The target is a resolvase/invertase-type recombinase catalytic domain-containing protein from Streptomycetaceae.

Target sequence: MRSAITYLCTDDKVSRPLMTGWCEQRAADENIPVTETVLDTDELLPLAERPGWKHAMALVESGDVVMVVTLDRTMLAAWRKDWDRLAASVAEHGAVLVTHRTPVPSIPPTDGAQQLPLVPAVPPVVELASTGAQR

Starting antibody Fv, with VH as HC and VL as LC, each numbered straight through from its first residue: VH: QVQLVESGGGLVQPGRSLRLSCAASGFTFIIYYMHWVRQVPGKGLEWVSGINFGSNKTVYADFVKGRFTIARDNAKNSLFLQMNSLRAEDTALYYCAKINFFLLEWDYDNNVWGQGTTVTVSS VL: AIQMTQSPSSLSASVGDRVTITCRTSQTIVSLFNWYQQKPGKAPKLLIYDADLLQSGVPSRFSGSGYGTDFTLTISSLQPEDFATYFCQQLNRLRLAFGQGTKVEIK

Modelled complex:
């Protein structure tokens, strides 16, 4: 079964669940299940030295992961052209690297009628209020 | 109808304290990084402080470090700036601002500013 | 601290002119880079985000470019409503810096 992973590089423990949820929603919109949340905490490490990113790439190279979702390019790349280079590298292994905001590039029959610009101001608003107490 | 409304400014003597407030409405406050930015009339913009979603990270400009404290109350959609040991050079219009680093899919306006509240520090 | 040098500090121009404002940052570290317009008595208005992306509702005569430490705002054909002060901003996570501003005045 084809799967997605999410990737974040942040030491902000409070913000990470929100960021993860936004990335998971992006994969859910593509009907691709997220099988793993991959986290790094040291944004100063070169990408090749980040334990989480090395693990993410191993999953991509194995062929079981078809989508890597991150919050935005700054989790992985300094500049847009560096992101493009990284995305091309992921694509060479049959996967796609996307941000949670990246429009669906293919022609999946996603209804455009769902809440255009009224996409809930906070996808996790209710989840935020309810995620703190119990799970 | 996103709004940020600052309050708490006023005239105060040097060495005294003020607490600025900012009331947010029309958006889900708790998912945005928030900032204070100040401006002396006719001068440039100066960033003062920023705070993340959960208040566990705060950052300050060097010229206010140790004197000002940023805080937020997510239950009340409110941002605060506690300003201690005020100086004449702190005289400015203080803006509350929603300025996110991350480009969120549902946010067509990532940068929203209030109208500001004036702080005057004078003997 | 990030230092940002914006050039020029002011300029005079006529309607229809092409205006170019530059901003240089002291660091090569990754940041979002934004441009703002500010009119007297108003809060700043976002024009360009992430160096070259046009904010919704901003006219296409505004454009941004840049990479690394050097960034440019261009107004291709200046209009009467464009006489204002323009600021660059660099943002790295929670830390911001602003350029000192460029006042664009009627010639």
């Amino acid at each position: 079964m084809r799967s997605a992973i999410t990737y974040l590089c942040t030491d902000d423990k409070v913000s990470r669940p929100l960021m993860t949820g936004w990335c998971e929603q992006r994969a859910a919109d593509e009907n691709i299940p997220v099988t793993e949340t991959v986290l790094d905490t040291d944004e100063l490490l070169p990408l090749a030295e980040r334990p989480g990113w090395k693990h993410a790439m191993a999953l991509v190279e194995s062929g079981d992961v078809v989508m890597v979702v991150t919050l935005d390019r700054t989790m992985l790349a300094a500049w847009r052209k560096d992101w493009d280079r990284l995305a091309a590298s992921v694509a060479e292994h049959g996967a796609v690297l996307v941000t949670h905001r990246t429009p669906v590039p293919s022609i999946p029959p996603t209804d455009g009628a769902q809440q255009l610009p009224l996409v809930p101001a906070v996808p996790p608003v209710v989840e935020l209020a309810s995620t703190g107490a119990q799970r | 109808q996103v709004q940020l409304v600052e309050s708490g400014g006023g005239l105060v003597q040097p060495g005294r304290s003020l607490r600025l407030s900012c009331a947010a409405s029309g958006f889900t406050f708790i998912i945005y990084y928030m900032h204070w930015v100040r401006q002396v009339p006719g001068k440039g913009l100066e960033w003062v402080s920023g705070i993340n979603f959960g208040s566990n990270k705060t950052v300050y400009a060097d010229f206010v470090k140790g004197r000002f404290t940023i805080a937020r109350d997510n239950a009340k959609n409110s941002l605060f700036l506690q300003m201690n040991s005020l100086r004449a050079e702190d005289t400015a219009l203080y803006y509350c601002a929603k300025i996110n680093f991350f480009l969120l899919e549902w946010d067509y306006d990532n940068n929203v500013w209030g109208q500001g509240t004036t702080v005057t520090v004078s003997s | 601290a990030i230092q940002m040098t914006q050039s020029p500090s002011s300029l005079s121009a006529s309607v229809g002119d092409r205006v170019t404002i530059t901003c240089r940052t002291s660091q090569t570290i990754v940041s979002l880079f934004n441009w703002y317009q500010q009119k007297p008595g108003k809060a700043p208005k976002l024009l360009i985000y992430d160096a070259d992306l046009l904010q919704s509702g901003v006219p296409s005569r505004f454009s941004g470019s840049g990479y690394g430490t050097d960034f440019t705002l261009t107004i291709s054909s200046l209009q009467p409503e464009d006489f204002a002060t323009y600021f660059c901003q660099q943002l790295n996570r929670l830390r911001l810096a602003f350029g000192q501003g460029t006042k664009v005045e009627i010639k």

Nobody has made or tested any binder described here; the structures and the binding effects alike are computed predictions.

The first variant carried HC p.Asn110Asp, late in CDR-H3, where Asn110 had no lasting contact with the target. The calculation rated it level with the starting design, which therefore stayed the current lead. Asp110 did not reach the target either, although the pose moved and HC Trp106 picked up packing against target Pro120. A position that touches nothing before or after the change probably has little direct influence.

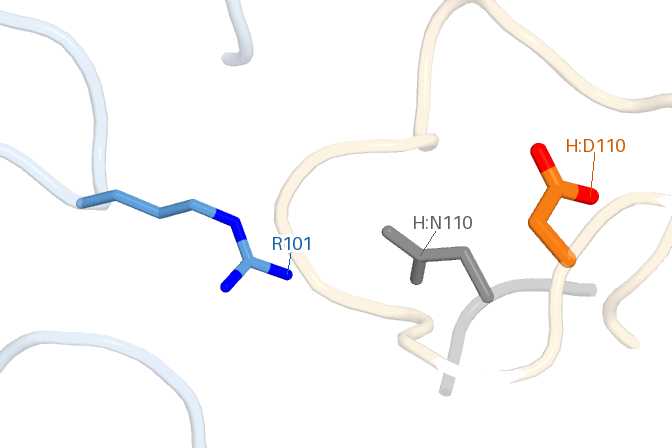
HC p.Asn110Asp near target Arg101, with the old side chain in gray, the new one in orange and the target in blue. Each close-up shows one of several predicted models, with close polar atoms joined by dashes; only those that persist from model to model count as bonds in the text.

Next came HC p.Tyr108Arg/LC p.Ile29Leu/LC p.Asp52Lys. HC Tyr108 (CDR-H3) and LC Ile29 (CDR-L1) had no steady target contacts, while LC Asp52 (CDR-L2) formed a salt bridge with target Arg80. The variant was predicted to bind worse than the current lead and was dropped. Its modelled pose was too uncertain for new contacts to be read. Lys52 would put a positive charge near Arg80, which may have hurt, but the three mutations cannot be separated.

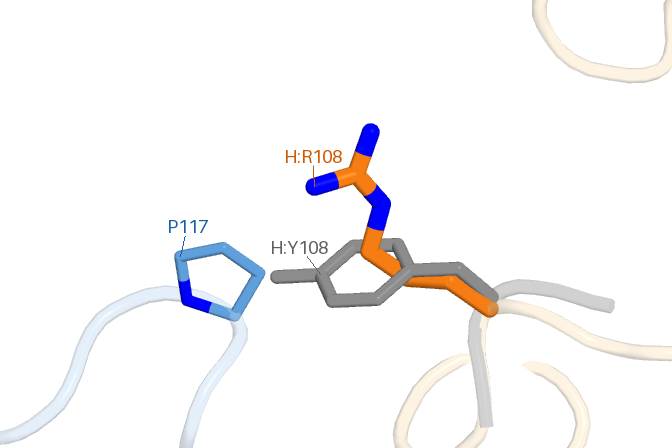
HC p.Tyr108Arg, laid onto the earlier design's pose, with target Pro117.

LC p.Asp52Trp then changed that CDR-L2 position alone, again replacing the acid that paired with target Arg80. The calculation strongly disfavored it, and the current lead stood. No reliable placement emerged for Trp52. A likely problem is size: a large aromatic ring had to fit where a small acid had been.

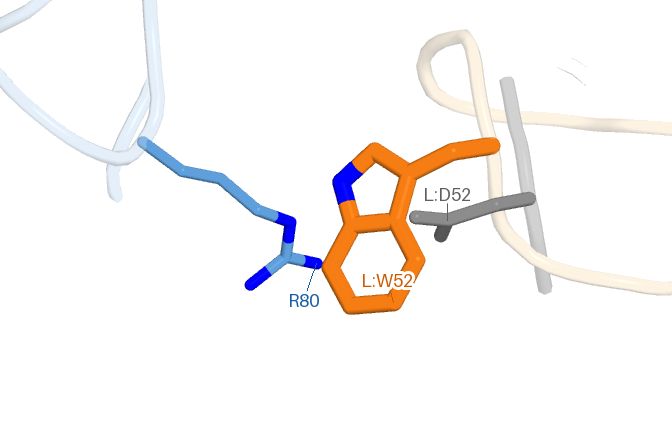
LC p.Asp52Trp with target Arg80.

LC p.Val30Pro altered CDR-L1, where Val30 lay against target Thr74 and Ala78. This variant was favored by the calculation and became the current lead. Pro30 kept the contact with Ala78 but not the one with Thr74, and the pose shifted. The contact list therefore doesn't explain the gain; proline's stiffer backbone may have helped the loop, but that is only an inference.

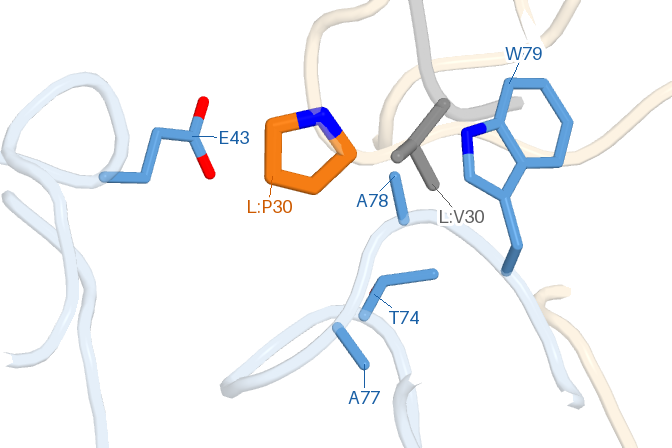
LC p.Val30Pro with target Glu43, Thr74, Ala77, Ala78 and Trp79.

HC p.Asn56Ser was made in CDR-H2, where Asn56 packed against target Val14. It was predicted to bind far worse, so the current lead was unchanged. The model gave no dependable position for Ser56. Serine is smaller and lacks asparagine's amide, so it probably could not fill the same role.

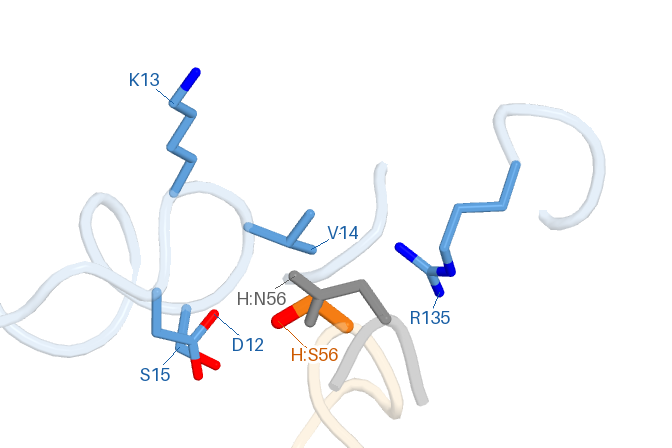
HC p.Asn56Ser, laid onto the earlier design's pose, with target Asp12, Lys13, Val14, Ser15 and Arg135.

The following variant combined HC p.Lys57Arg/LC p.Ser31Glu/LC p.Arg93Thr. HC Lys57 (CDR-H2) made a salt bridge with target Asp11. LC Ser31 (CDR-L1) only brushed target Arg73 and Ala78. LC Arg93 (CDR-L3) was busier: its side chain hydrogen-bonded to the backbone of target Cys9, and it both packed against and formed a salt bridge with target Glu43. The combination was heavily disfavored by the calculation and was not kept. With the pose unresolved, blame can't be assigned, though losing the positive charge opposite Glu43 is a reasonable suspect.

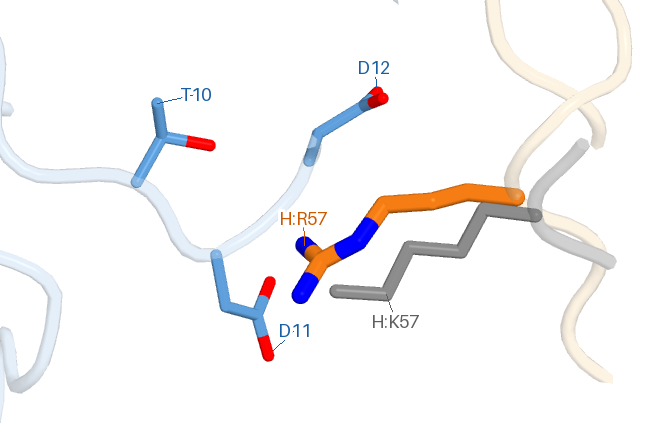
HC p.Lys57Arg, laid onto the earlier design's pose, with target Thr10, Asp11 and Asp12.

LC p.Arg93Asn tested that CDR-L3 position by itself, starting from the same Arg93 contacts with target Cys9 and Glu43. It was predicted to bind worse, and the current lead remained in place. Asn93 had no stable contact with the target, and the pose moved. Asparagine is shorter and uncharged, so it could not replace the salt bridge with Glu43, which probably accounts for at least part of the loss.

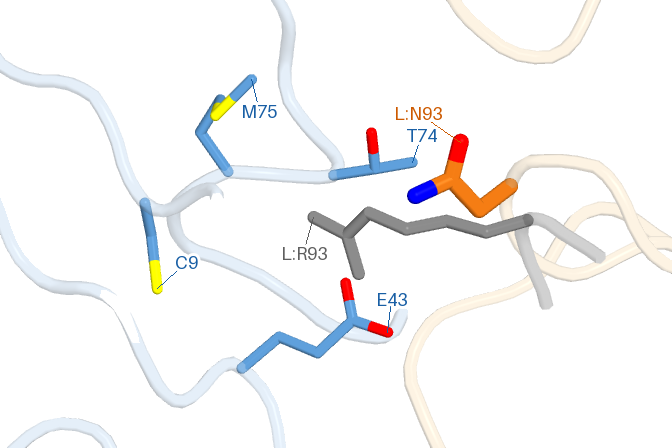
LC p.Arg93Asn with target Cys9, Glu43, Thr74 and Met75.

HC p.Leu104Lys/LC p.Asn92His/LC p.Arg93Met came next. HC Leu104 (CDR-H3) packed against target Arg101, LC Asn92 (CDR-L3) hydrogen-bonded to target Glu43, and LC Arg93 had the contacts already described. The calculation put this variant far below the current lead, so none of the three mutations was carried forward. No trustworthy new contacts could be read. Arg93Met again removed the charge facing Glu43, and Leu104Lys brought a positive charge toward Arg101; either could have contributed.

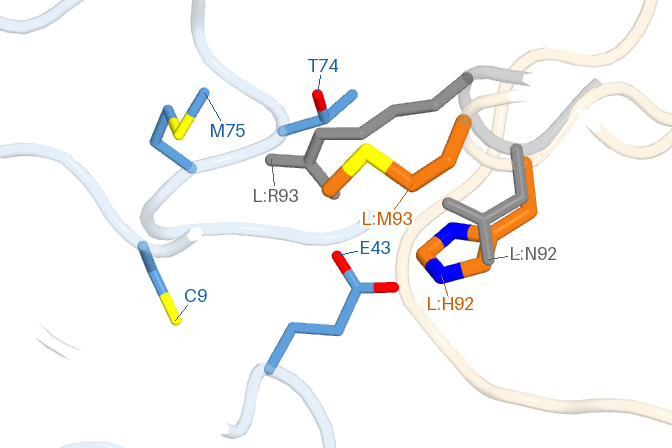
LC p.Arg93Met and LC p.Asn92His, laid onto the earlier design's pose, with target Cys9, Glu43, Thr74 and Met75.

HC p.Gly54Asp/HC p.Trp106Val/LC p.Asp50Glu touched three loops. HC Gly54 (CDR-H2) grazed target Ser15 and Leu128, HC Trp106 (CDR-H3) grazed target Arg101, and LC Asp50 (CDR-L2) formed salt bridges with target Arg73 and Arg80 plus a backbone hydrogen bond to Arg80. The variant was predicted to bind worse than the current lead, which was retained. Glu50 reproduced all of Asp50's contacts, as its matching charge would suggest. Val106 packed against Arg101 and Pro103, Asp54 still skimmed Ser15, and HC Phe53 lost its packing on Ser15. These changes don't identify the culprit.

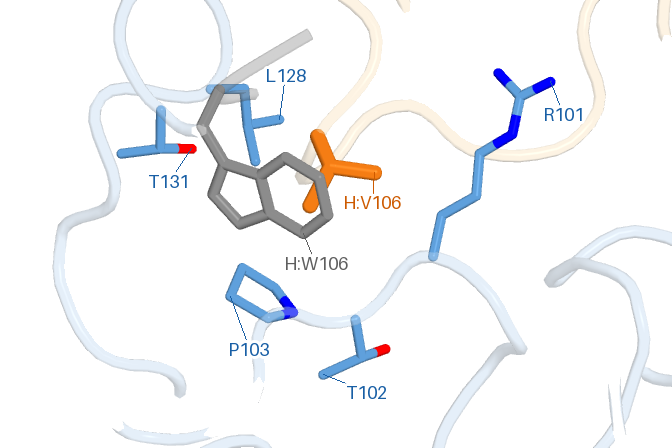
HC p.Trp106Val, with the old binder laid onto the new pose, and target Arg101, Thr102, Pro103, Leu128 and Thr131.

HC p.Phe101Arg changed a CDR-H3 residue that made only passing contact with target Asp72. The result was a near tie, and the current lead was kept. Arg101 of the HC gained a salt bridge with target Glu43 and a hydrogen bond to target Thr74, while HC Trp106 came to rest on target His100. Why these additions brought no clear predicted benefit isn't evident from the contacts.

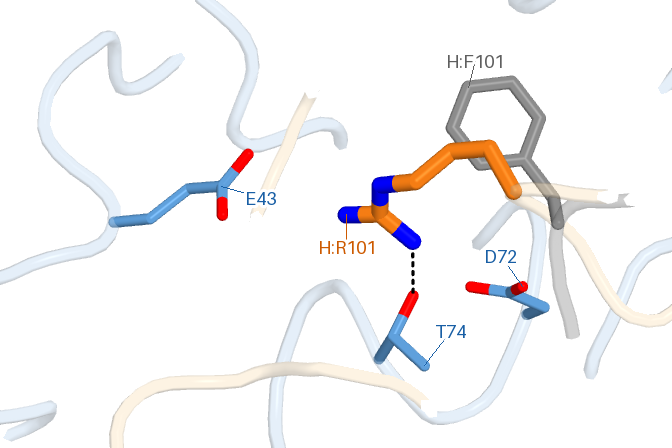
HC p.Phe101Arg, with the old binder laid onto the new pose, and target Glu43, Asp72 and Thr74.

HC p.Asn52Tyr/HC p.Phe53Tyr/HC p.Phe102Tyr placed three tyrosines in CDR-H2 and CDR-H3. Asn52 had hydrogen-bonded to target Asp12, Phe53 had packed against target Ser15, Leu18 and Met19, and Phe102 had lightly met target Asp72. The calculation disfavored the variant by a wide margin, leaving the current lead as it was. Tyr52 moved onto Met19, Tyr53 kept only loose contact with Leu18, Met19 and Trp22, and Tyr102 held nothing steadily. Losing the polar link to Asp12 may have mattered, but the mutations were not tested separately.

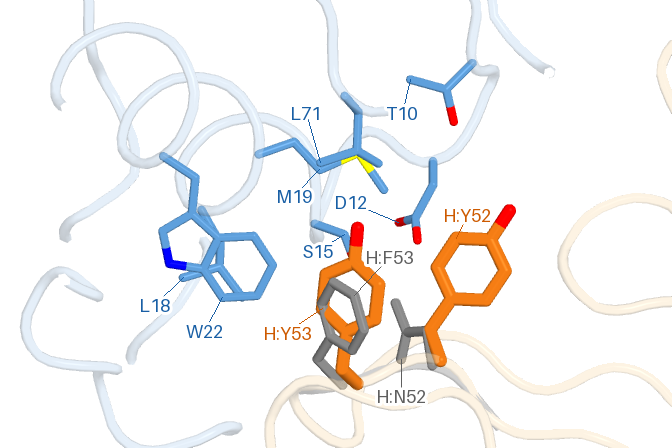
HC p.Phe53Tyr and HC p.Asn52Tyr, with the old binder laid onto the new pose, and target Thr10, Asp12, Ser15, Leu18, Met19, Trp22 and Leu71.

HC p.Trp106Ile isolated the CDR-H3 tryptophan, which in the current lead had just a light contact with target Arg101. The variant was predicted to bind worse and was set aside. Ile106 found no lasting partner on the target, and the pose shifted. Isoleucine offers less surface than tryptophan and no aromatic ring, a plausible cause.

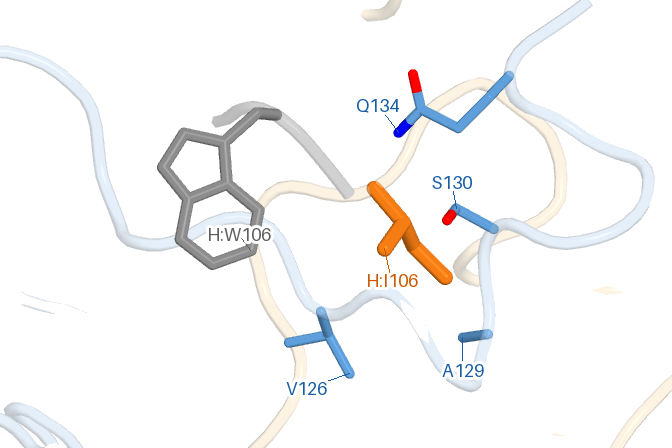
HC p.Trp106Ile, with the old binder laid onto the new pose, and target Val126, Ala129, Ser130 and Gln134.

HC p.Trp106Glu went back to the same residue and the same slight contact with target Arg101. This, too, was disfavored by the calculation, so Trp106 stayed. Despite its opposite charge, Glu106 did no more than graze Arg101 in the shifted pose. Here again, the loss of a large aromatic side chain is the likelier explanation.

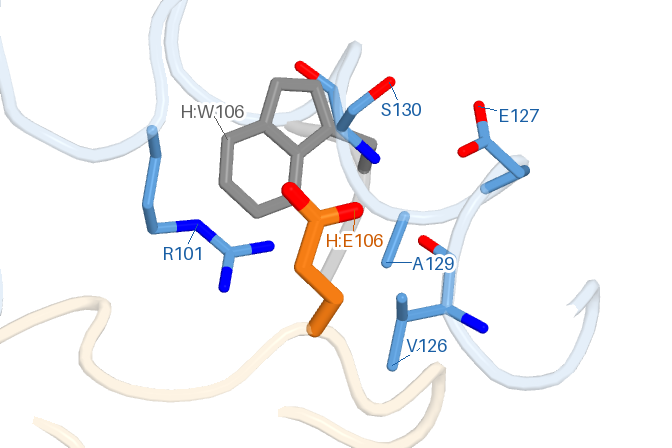
HC p.Trp106Glu, with the old binder laid onto the new pose, and target Arg101, Val126, Glu127, Ala129 and Ser130.

HC p.Glu105Lys reversed a charge in CDR-H3, at a residue with no steady target contact in the current lead. It was predicted to bind better and took over as the current lead. Lys105 made a backbone hydrogen bond to target His100 and packed against His100 and Arg101. HC Lys57 also packed against target Asp11, and HC Leu104 against His100. Charge alone would argue against a lysine beside Arg101, so the added contacts are the more likely source of the gain.

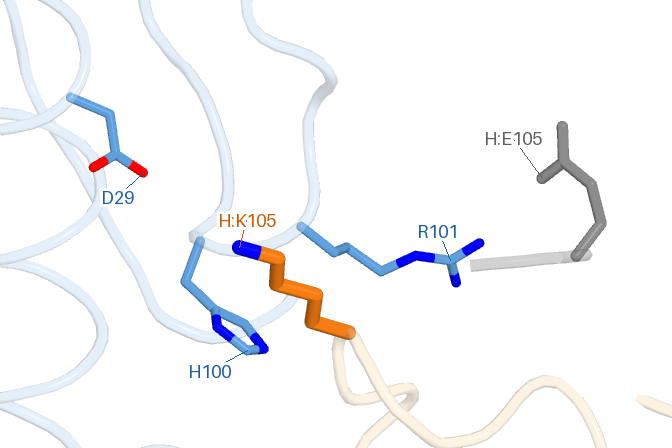
HC p.Glu105Lys, with the old binder laid onto the new pose, and target Asp29, His100 and Arg101.

LC p.Asp52Leu returned to the CDR-L2 acid paired with target Arg80. The calculation saw no real difference, and the current lead kept its Asp52. Leu52 made no stable target contact; LC Asp50 lost its backbone hydrogen bond to Arg80, and HC Phe53 lost its packing on Leu18. The Asp52 salt bridge may therefore contribute little on its own, perhaps because it sits at a site where the neighboring Asp50 also pairs with Arg80.

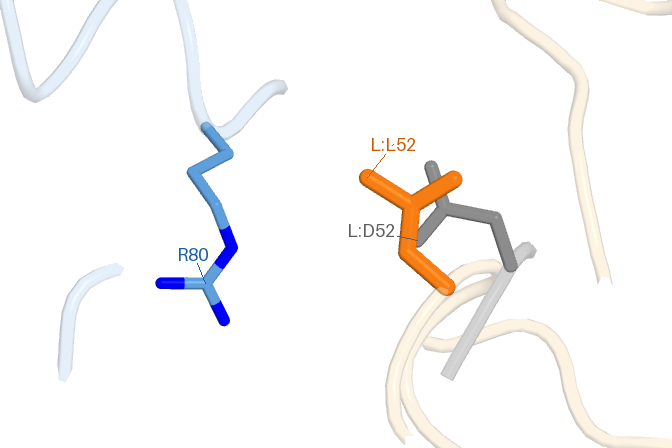
LC p.Asp52Leu with target Arg80.

HC p.Thr28Trp/HC p.Phe53Thr/HC p.Tyr108Gln changed one residue in each heavy-chain CDR. Thr28 (CDR-H1) and Tyr108 (CDR-H3) had no steady target contacts, whereas Phe53 (CDR-H2) packed against target Ser15, Leu18 and Met19. The variant was favored by a large margin and became the current lead. Trp28 packed against target Trp22, Gln134 and Arg135. Thr53 hydrogen-bonded to Asp12 through both backbone and side chain, and its side chain also bonded to the backbone of Ser15; it packed on Asp12, Val14 and Ser15 as well. Gln108 stayed free of the target. Nearby, HC Gly54 gained a backbone hydrogen bond to Asp12, and the HC Asn56 side chain bonded to the backbone of Asp11. In exchange, HC Asn52 swapped its hydrogen bond to Asp12 for packing, Asn56 left Val14, and Lys57 no longer packed on Asp12. A small polar residue suits this polar patch, and an aromatic one can cover Trp22, but the share owed to each mutation is unknown.

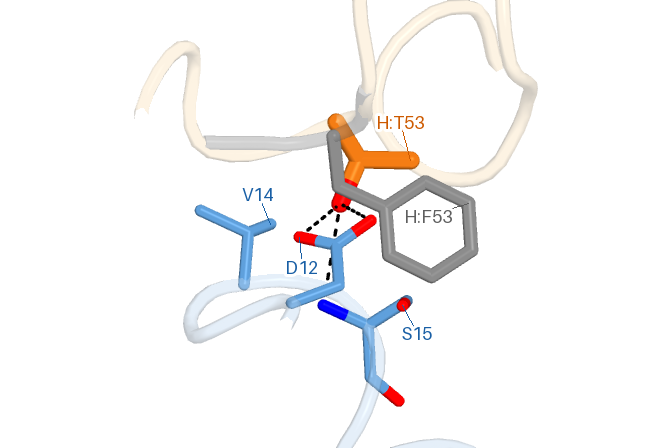
HC p.Phe53Thr, with the old binder laid onto the new pose, and target Asp12, Val14 and Ser15.

HC p.Gly54Ala/HC p.Asn56Ser/LC p.Leu32Ile revisited CDR-H2 and added a CDR-L1 change. Gly54 and Asn56 had the hydrogen bonds just described, to Asp12 and to the backbone of Asp11, and LC Leu32 lightly touched target Arg73 and Thr74. The variant was predicted to bind worse, so the current lead held. Ala54 packed against Val14 in place of its hydrogen bond, Ser56 had no steady contact, and Ile32 packed on Thr74. HC Trp28 gained packing on target Pro123, while HC Thr53 lost its packing on Ser15. The missing polar contacts to Asp11 and Asp12 probably outweighed the added packing, though the three mutations remain entangled.

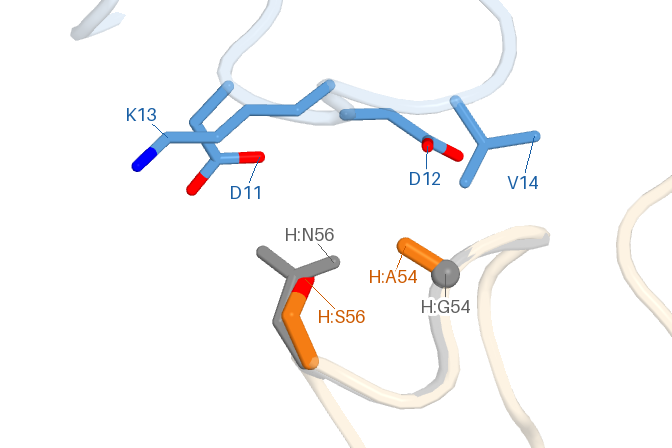
HC p.Gly54Ala and HC p.Asn56Ser with target Asp11, Asp12, Lys13 and Val14.

The overall best design was the one carrying LC p.Val30Pro, HC p.Glu105Lys and HC p.Thr28Trp/p.Phe53Thr/p.Tyr108Gln, predicted to bind far better than the starting design: VH: QVQLVESGGGLVQPGRSLRLSCAASGFWFIIYYMHWVRQVPGKGLEWVSGINTGSNKTVYADFVKGRFTIARDNAKNSLFLQMNSLRAEDTALYYCAKINFFLLKWDQDNNVWGQGTTVTVSS VL: AIQMTQSPSSLSASVGDRVTITCRTSQTIPSLFNWYQQKPGKAPKLLIYDADLLQSGVPSRFSGSGYGTDFTLTISSLQPEDFATYFCQQLNRLRLAFGQGTKVEIK

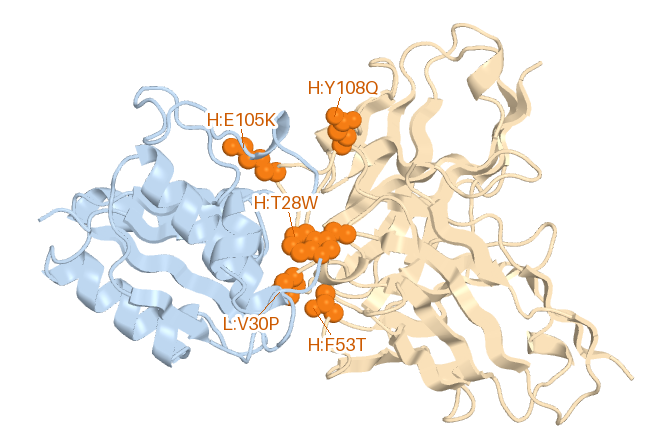
The whole final complex, with the target in pale blue, the binder in pale orange and the side chains that differ from the start as orange spheres.

Taken together, the predictions favor a binder that meets this target's acidic loop with small polar and positively charged groups. In HC CDR-H2, that meant Thr53 and Gly54 at Asp12, Asn56 at the backbone of Asp11, and Lys57 paired with Asp11 and Glu43. Asn56 should be kept: serine there did badly alone and again in a combination. Lys57 was changed only within a combination, so its case rests mainly on its contacts.

LC CDR-L3 needs a long, positively charged residue at 93 to reach Glu43 and Cys9; asparagine was disfavored alone, and threonine and methionine in combinations. In CDR-L2, an acid at 50 suits Arg73 and Arg80. Position 52 is more tolerant: leucine was neutral, but tryptophan was strongly disfavored and lysine came in a losing combination.

Aromatic bulk is favored at HC 106, where isoleucine and glutamate each lost alone and valine lost in company. Trp28 looks useful against Trp22, Gln134 and Arg135, though it was never tested apart from Thr53 and Gln108. Lysine at HC 105 and proline at LC 30 were each favored alone, the latter without a clear contact-based reason. What the predictions advise against is trimming Trp106, removing the charge at LC 93, or giving up the polar contacts to Asp11 and Asp12 for extra packing.